The target was antibiotic biosynthesis monooxygenase from an unclassified Mycobacterium.

Target sequence: MPVTVMLELRLKPDAVQAARELMHRTLQDTREFDGNLRTEVLVDDDDEAHWLIYELWDTVEHDEAYRAFRAGEGKVTELPPLLAAPPVKTRYTASDI

Starting antibody Fv, numbered sequentially along each chain: VH: QVQLVQSGAELKKPGSSVKVSCKASGYTSTLVWFNWVKQAPGQGLEWIGRIFPEDSRAHYNQDFKDKATLTVDKSTNTAYMELSSLRSEDTAVYYCARYENPKKYDWGQGTLVTVSS VL: DIQMTQSPSTLSASVGDRVTITCKASENVYGLLSWYQQKPGKAPKLLIYGASNLFTGVPSRFSGSGSGTDFTLTISSLQPDDFATYYCGQSVRVPATFGQGTKVEVK

Backbone model:
């Protein structure tokens, strides 16, 4: 069953362009990772330094494999210096409402 | 169940091109990749690439980037693979497959492409 | 590219034997490892996904194990229908890759 992940990023105001460049490279790998069905960056209309990264994964196991990759070999060491707060990841399942 | 039905065998001359089709029938989602796999005579399996019906995004094995072009017709749920500048080493059975989702796993029956002068 | 190396390339066995096939990946595949069975003239058939999950309709004599880079397919008691070629495969990173195959043939 597909799952949706929202990764909230709060960037330092002067780091937005660096984050754009970093995330272009990083999310290409994400989109090619097994089970990634869609990945989009949503920018807050009222705050260009506030992003939600929307991810659609084929299964929970694919999401968990991707997280393990980013915790190890795929760690994005350039990202933490650009953040004003720790990232927040939340996983959702689509409702039939 | 989803069934993948591929177009029939092709006999081609070197330098020509071929377009193989793969039609999905039954219950199917546009959120499932069509994959293409090559198997040369007596050889193992080699992934060519995949295409996503929802938005036509394609990913390619670099070895096939200049050989294969993947397209999909979302309205007919049919994926296509075109092989260009055919050579004898392109002789193989070509499979389409949907295997990233084990609940909707399926492979087509294969299409033999033979390239000979 | 993630290279998948199977052992052995060919295995001679008798009905009733326990058969073990190994697959080594050159990089971590995070448990997203599949095993396929292929008979001559037929498309591959999925046996195991996610390293250890038995696909629907596959007999319970098939099992998979392993993590990281090292994986094993086991047939607990070989049956006549099990003489075939077996492949491991990963699609964790593009390009997806397969092992070179293991032919299980009658002794």
């Amino acid at each position: 069953m597909p799952v949706t992940v929202m990764l909230e990023l709060r960037l330092k105001p002067d780091a937005v362009q660096a984050a754009r460049e970093l995330m272009h490279r990083t999310l290409q790998d994400t989109r090619e990772f097994d089970g990634n069905l869609r990945t989009e960056v949503l920018v807050d209309d009222d705050d260009e330094a506030h992003w939600l990264i929307y991810e659609l994964w084929d299964t929970v196991e694919h999401d968990e494999a991707y997280r393990a990759f980013r915790a190890g070999e795929g760690k994005v060491t350039e990202l933490p210096p650009l953040l004003a707060a720790p990232p927040v990841k939340t996983r959702y399942t689509a409702s039939d409402i | 169940q989803v069934q993948l039905v591929q177009s029939g065998a092709e006999l081609k001359k070197p330098g020509s091109s071929v377009k193989v089709s793969c039609k999905a029938s039954g219950y199917t989602s546009t959120l499932v990749w069509f994959n293409w796999v090559k198997q040369a005579p007596g050889q193992g399996l080699e992934w060519i690439g995949r295409i996503f019906p929802e938005d036509s995004r394609a990913h390619y094995n670099q070895d096939f980037k200049d050989k294969a072009t993947l397209t999909v017709d979302k309205s007919t749920n049919t994926a296509y693979m075109e092989l260009s500048s055919l050579r004898s080493e392109d002789t193989a059975v070509y499979y389409c497959a949907r295997y990233e989702n084990p609940k909707k796993y399926d492979w087509g029956q294969g299409t033999l492409v033979t390239v000979s002068s | 590219d993630i290279q998948m190396t199977q052992s052995p390339s060919t295995l001679s066995a008798s009905v009733g034997d326990r058969v073990t096939i190994t697959c080594k990946a050159s990089e971590n595949v995070y448990g997203l490892l599949s095993w396929y069975q292929q008979k001559p003239g037929k498309a591959p058939k999925l046996l195991i996904y996610g390293a250890s999950n038995l696909f629907t309709g596959v007999p319970s004599r098939f099992s998979g194990s392993g993590s990281g880079t090292d994986f094993t397919l086991t047939i607990s008691s070989l049956q006549p229908d099990d003489f075939a070629t077996y492949y491991c495969g990963q699609s964790v990173r593009v390009p997806a890759t397969f092992g070179q195959g293991t032919k299980v043939e009658v002794k």

Every structure and binding outcome here was computed rather than measured.

The first round tried heavy F52I/E100R with light R93S, which was predicted to destabilize the complex. In the baseline, heavy F52 rested on target L37, light R93 lay against target F33 and F69, and heavy E100 grazed target D34, D58 and H62. The variant could not be placed reliably, and no single edit could be blamed.

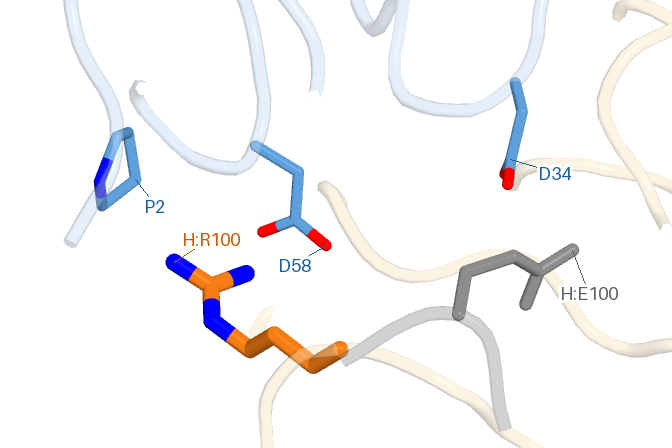
Heavy E100R overlaid on the baseline pose, with the old side chain gray, the new one orange and target P2, D34 and D58 blue. The close-ups each come from a single predicted structure, whose polar contacts are dashed; the text goes by what most predictions agree on, which may be fewer bonds.

Relative to the baseline, heavy R57Y was expected to bind worse. The arginine had hydrogen-bonded to the backbone of target L37. The variant's pose was uncertain, but a rigid tyrosine plausibly could not reproduce that bond.

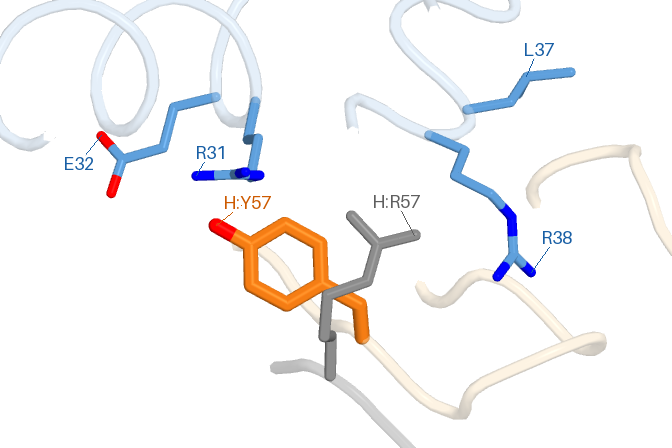
Heavy R57Y with target R31, E32, L37 and R38.

With heavy L31Q/H59Q/E100H in place, the modelled binder underperformed the baseline. Heavy H59 had leaned on target E32, while heavy L31 and E100 made only glancing contacts. Losing the histidine ring may have mattered, though no dependable pose emerged to show it.

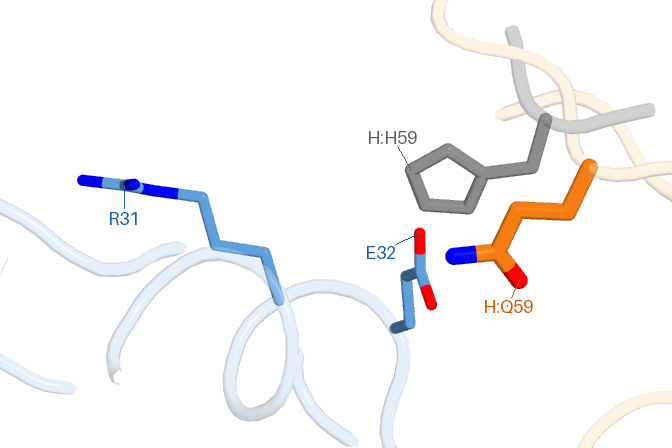
Heavy H59Q with target R31 and E32.

Light R93A was predicted to impair engagement. The arginine had packed against target F33 and F69, and without it the binding position was unclear. Arginine's long side chain can cover aromatic rings, something alanine was probably too short to do.

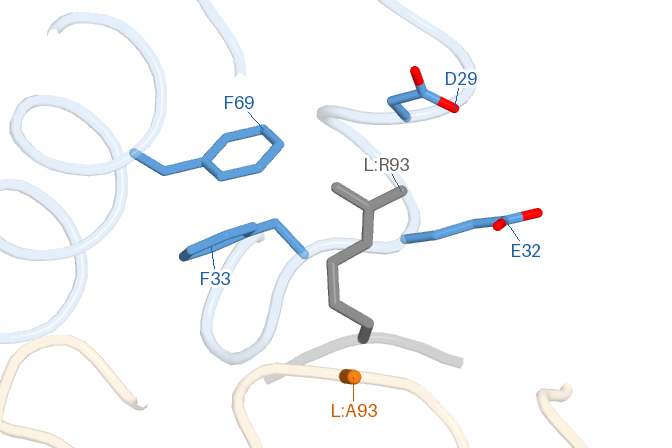
Light R93A with target D29, E32, F33 and F69.

Heavy L31W with light S91L destabilized the computed complex. Heavy L31 had skimmed target L37 and L56, and light S91 had hydrogen-bonded to target D34. Both edits added bulk, but with no trustworthy pose, crowding remained a guess.

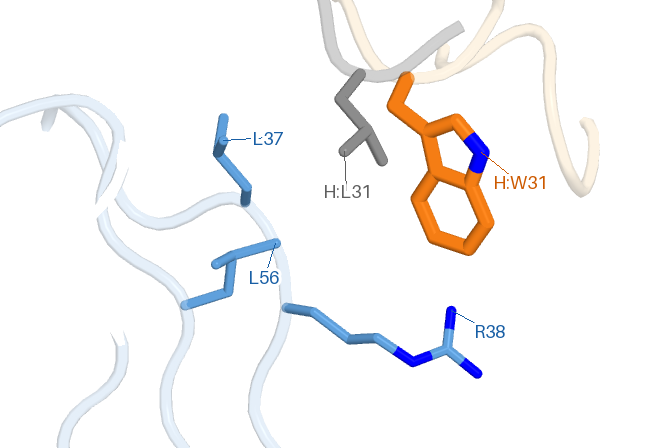
Heavy L31W overlaid on the baseline pose, with target L37, R38 and L56.

The next round, light L32K/S91H/V92I, gave weaker predicted binding. Light L32 had nestled against target D34, H62 and A65. Light V92 had touched target F33 and shared a backbone hydrogen bond with target D34, also the partner of light S91. All three edits thus surrounded one aspartate, and the variant found no clear placement. The starting design remained the baseline.

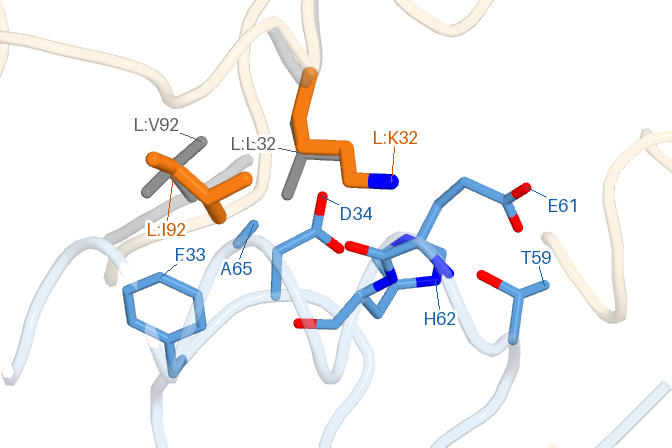
Light L32K/V92I overlaid on the baseline pose, with target F33, D34, T59, E61, H62 and A65.

With light S91P, the binder was predicted to outbind the baseline. The serine's hydrogen bond to target D34 gave way to proline packing on the same residue, so that bond was evidently dispensable. Proline's compact ring may have fitted snugly or steadied the CDR-L3 loop. The edit was carried forward.

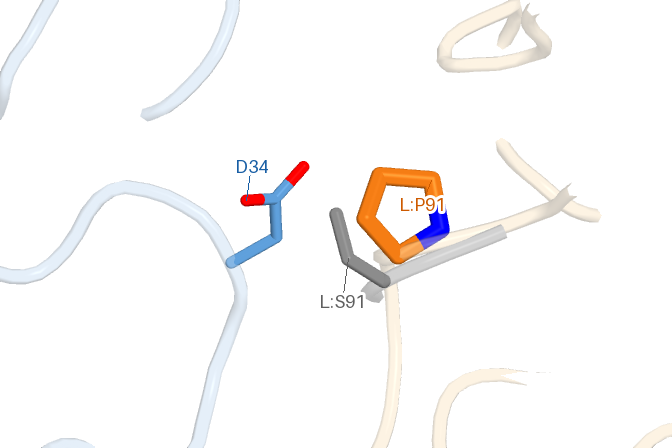
Light S91P with target D34.

Heavy L31F/Y99R stabilized the modelled complex. Heavy L31 had only brushed the target, whereas phenylalanine settled on target L56. Heavy Y99 had lacked a lasting contact, whereas arginine formed a salt bridge with target D34. A positive charge suits that acidic spot, although this round did not separate the two contributions. Both edits joined the baseline.

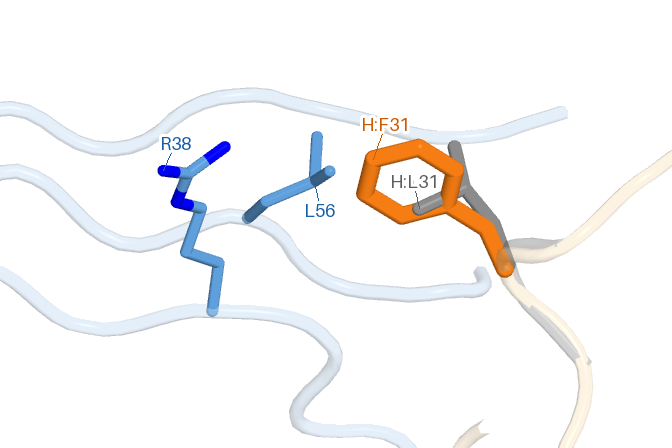
Heavy L31F with target R38 and L56.

Heavy P53L enhanced predicted engagement and was also kept. Neither proline nor leucine made a persistent contact with the target from this CDR-H2 position, so the contacts did not explain the gain.

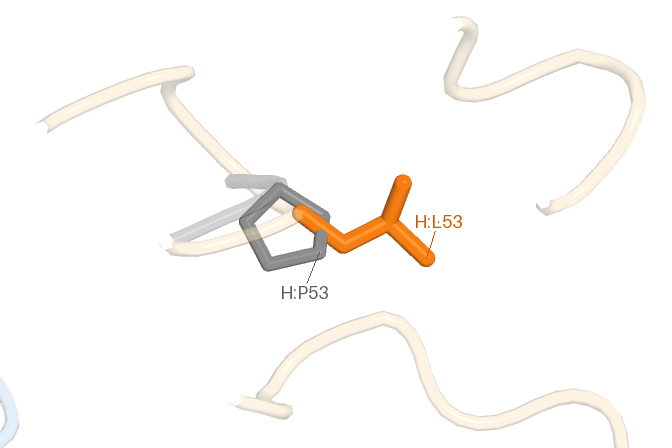
Heavy P53L, with no target residue close enough to draw.

Heavy E54D was expected to bind about as well as the baseline. The edit shortened the side chain while keeping its charge, and neither version held on to the target. It was not adopted.

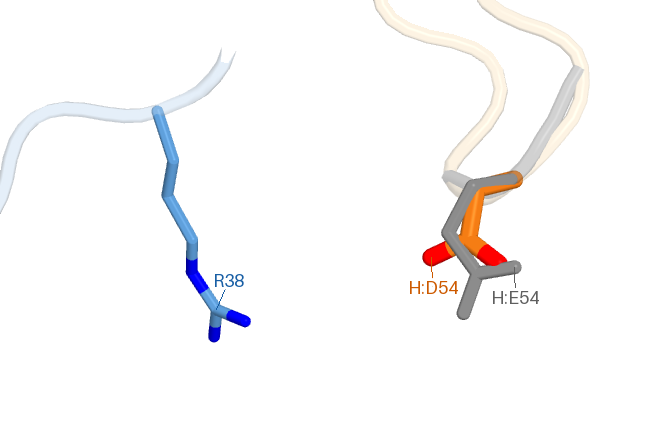
Heavy E54D with target R38.

With heavy H59D/R99Q, predicted binding fell far below the baseline. By this round, heavy R99 formed salt bridges with target D34 and D58 and a hydrogen bond with target H62, while heavy H59 still rested on target E32. The variant had no reliable pose. Neutral glutamine cannot form salt bridges, and aspartate would bring a negative charge near target E32, so either edit or both could have done the damage.

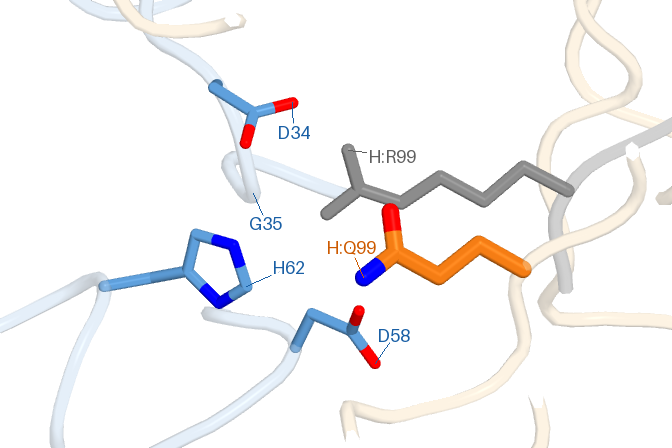
Heavy R99Q with target D34, G35, D58 and H62.

Heavy K103E roughly preserved computed engagement. Neither residue contacted the target consistently, which probably explained why even a charge reversal in CDR-H3 mattered so little. The baseline kept its lysine.

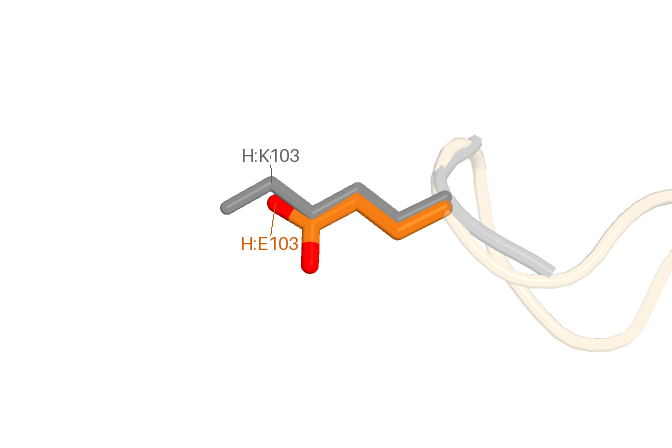
Heavy K103E, with no target residue close enough to draw.

Light V94I left the predicted stability of the complex essentially unchanged. Both side chains sat against target E32, and the extra carbon found no new partner. Valine stayed.

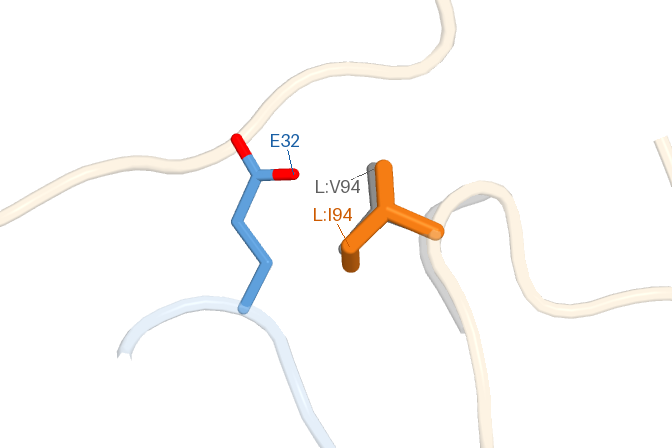
Light V94I with target E32.

Relative to the baseline, heavy P102K was predicted to bind worse. Proline had fitted against target T59 and H62, whereas lysine merely grazed target E61. Heavy F31 picked up a contact with target R38, but apparently that did not make up for the lost packing. The edit was dropped.

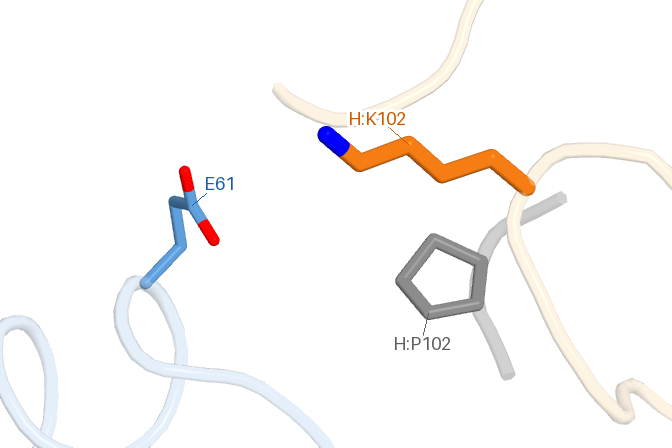
Heavy P102K with target E61, the old binder overlaid on the new pose.

With light Y30R, the modelled binder fell far short of the baseline. The tyrosine had covered target A65, A68 and F69 and hydrogen-bonded to target E73. The variant could not be positioned with confidence and was discarded. An aromatic ring likely suited this nonpolar face of a helix much better than a flexible, charged side chain, even with a glutamate nearby.

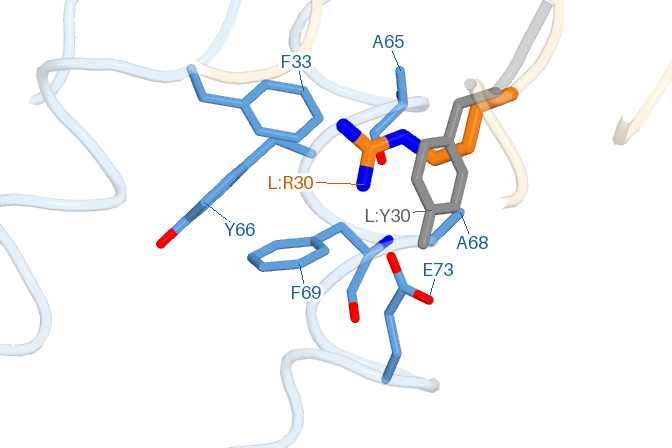
Light Y30R overlaid on the baseline pose, with target F33, A65, Y66, A68, F69 and E73.

Heavy F31L with light E27H/V29T was predicted to enhance engagement, and all three edits were kept. Light E27 had held a negative charge close to target E73, which the histidine only lightly touched. Light position 29 had no stable contact before or after, and restoring heavy L31 loosened the contact with target L56. Relief of charge repulsion was a plausible cause, though no variant isolated it.

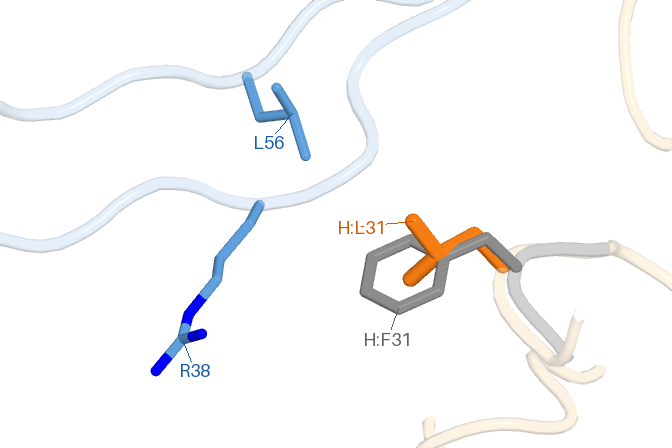
Heavy F31L with target R38 and L56.

That design was the best overall, with far better predicted binding than the start. It carried heavy P53L/Y99R and light E27H/V29T/S91P.

Final sequence: VH: QVQLVQSGAELKKPGSSVKVSCKASGYTSTLVWFNWVKQAPGQGLEWIGRIFLEDSRAHYNQDFKDKATLTVDKSTNTAYMELSSLRSEDTAVYYCARRENPKKYDWGQGTLVTVSS VL: DIQMTQSPSTLSASVGDRVTITCKASHNTYGLLSWYQQKPGKAPKLLIYGASNLFTGVPSRFSGSGSGTDFTLTISSLQPDDFATYYCGQPVRVPATFGQGTKVEVK

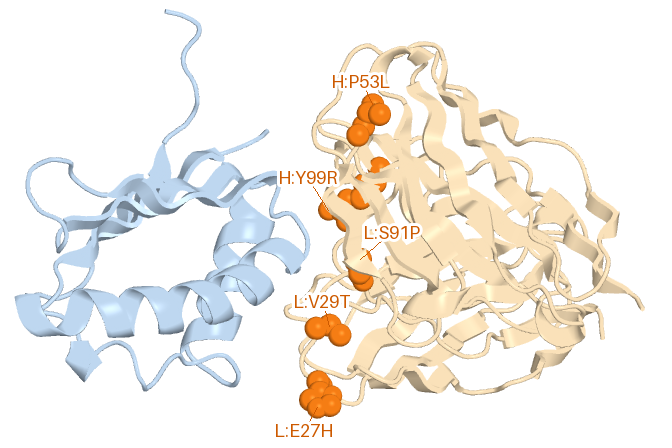
The final complex, with the target pale blue, the binder pale orange and side chains that differ from the start as orange spheres.

For this target, the predictions favored a binder built around the acidic loop residues D34 and D58. Arginine at heavy 99 paired with both, while light P91 and L32 packed around target D34 and light V92 bonded to its backbone. The target's nonpolar surface was best served by an aromatic ring at light 30, over target A65, A68 and F69, and a long side chain at light 93, over target F33 and F69. Proline at heavy 102 suited target T59 and H62. Heavy F52 and R57 held target L37 through packing and a hydrogen bond, and heavy R50, heavy H59 and light V94 gathered around target E32. Leucine at heavy 53 helped for reasons the contacts did not reveal.

The predictions argued against shortening light R93, swapping heavy R57 for tyrosine, or trading the packing of light Y30 or heavy P102 for a positive charge. More tentatively, since those edits came in groups, they disfavored neutralizing heavy R99 and placing acidic side chains beside target E32 or E73.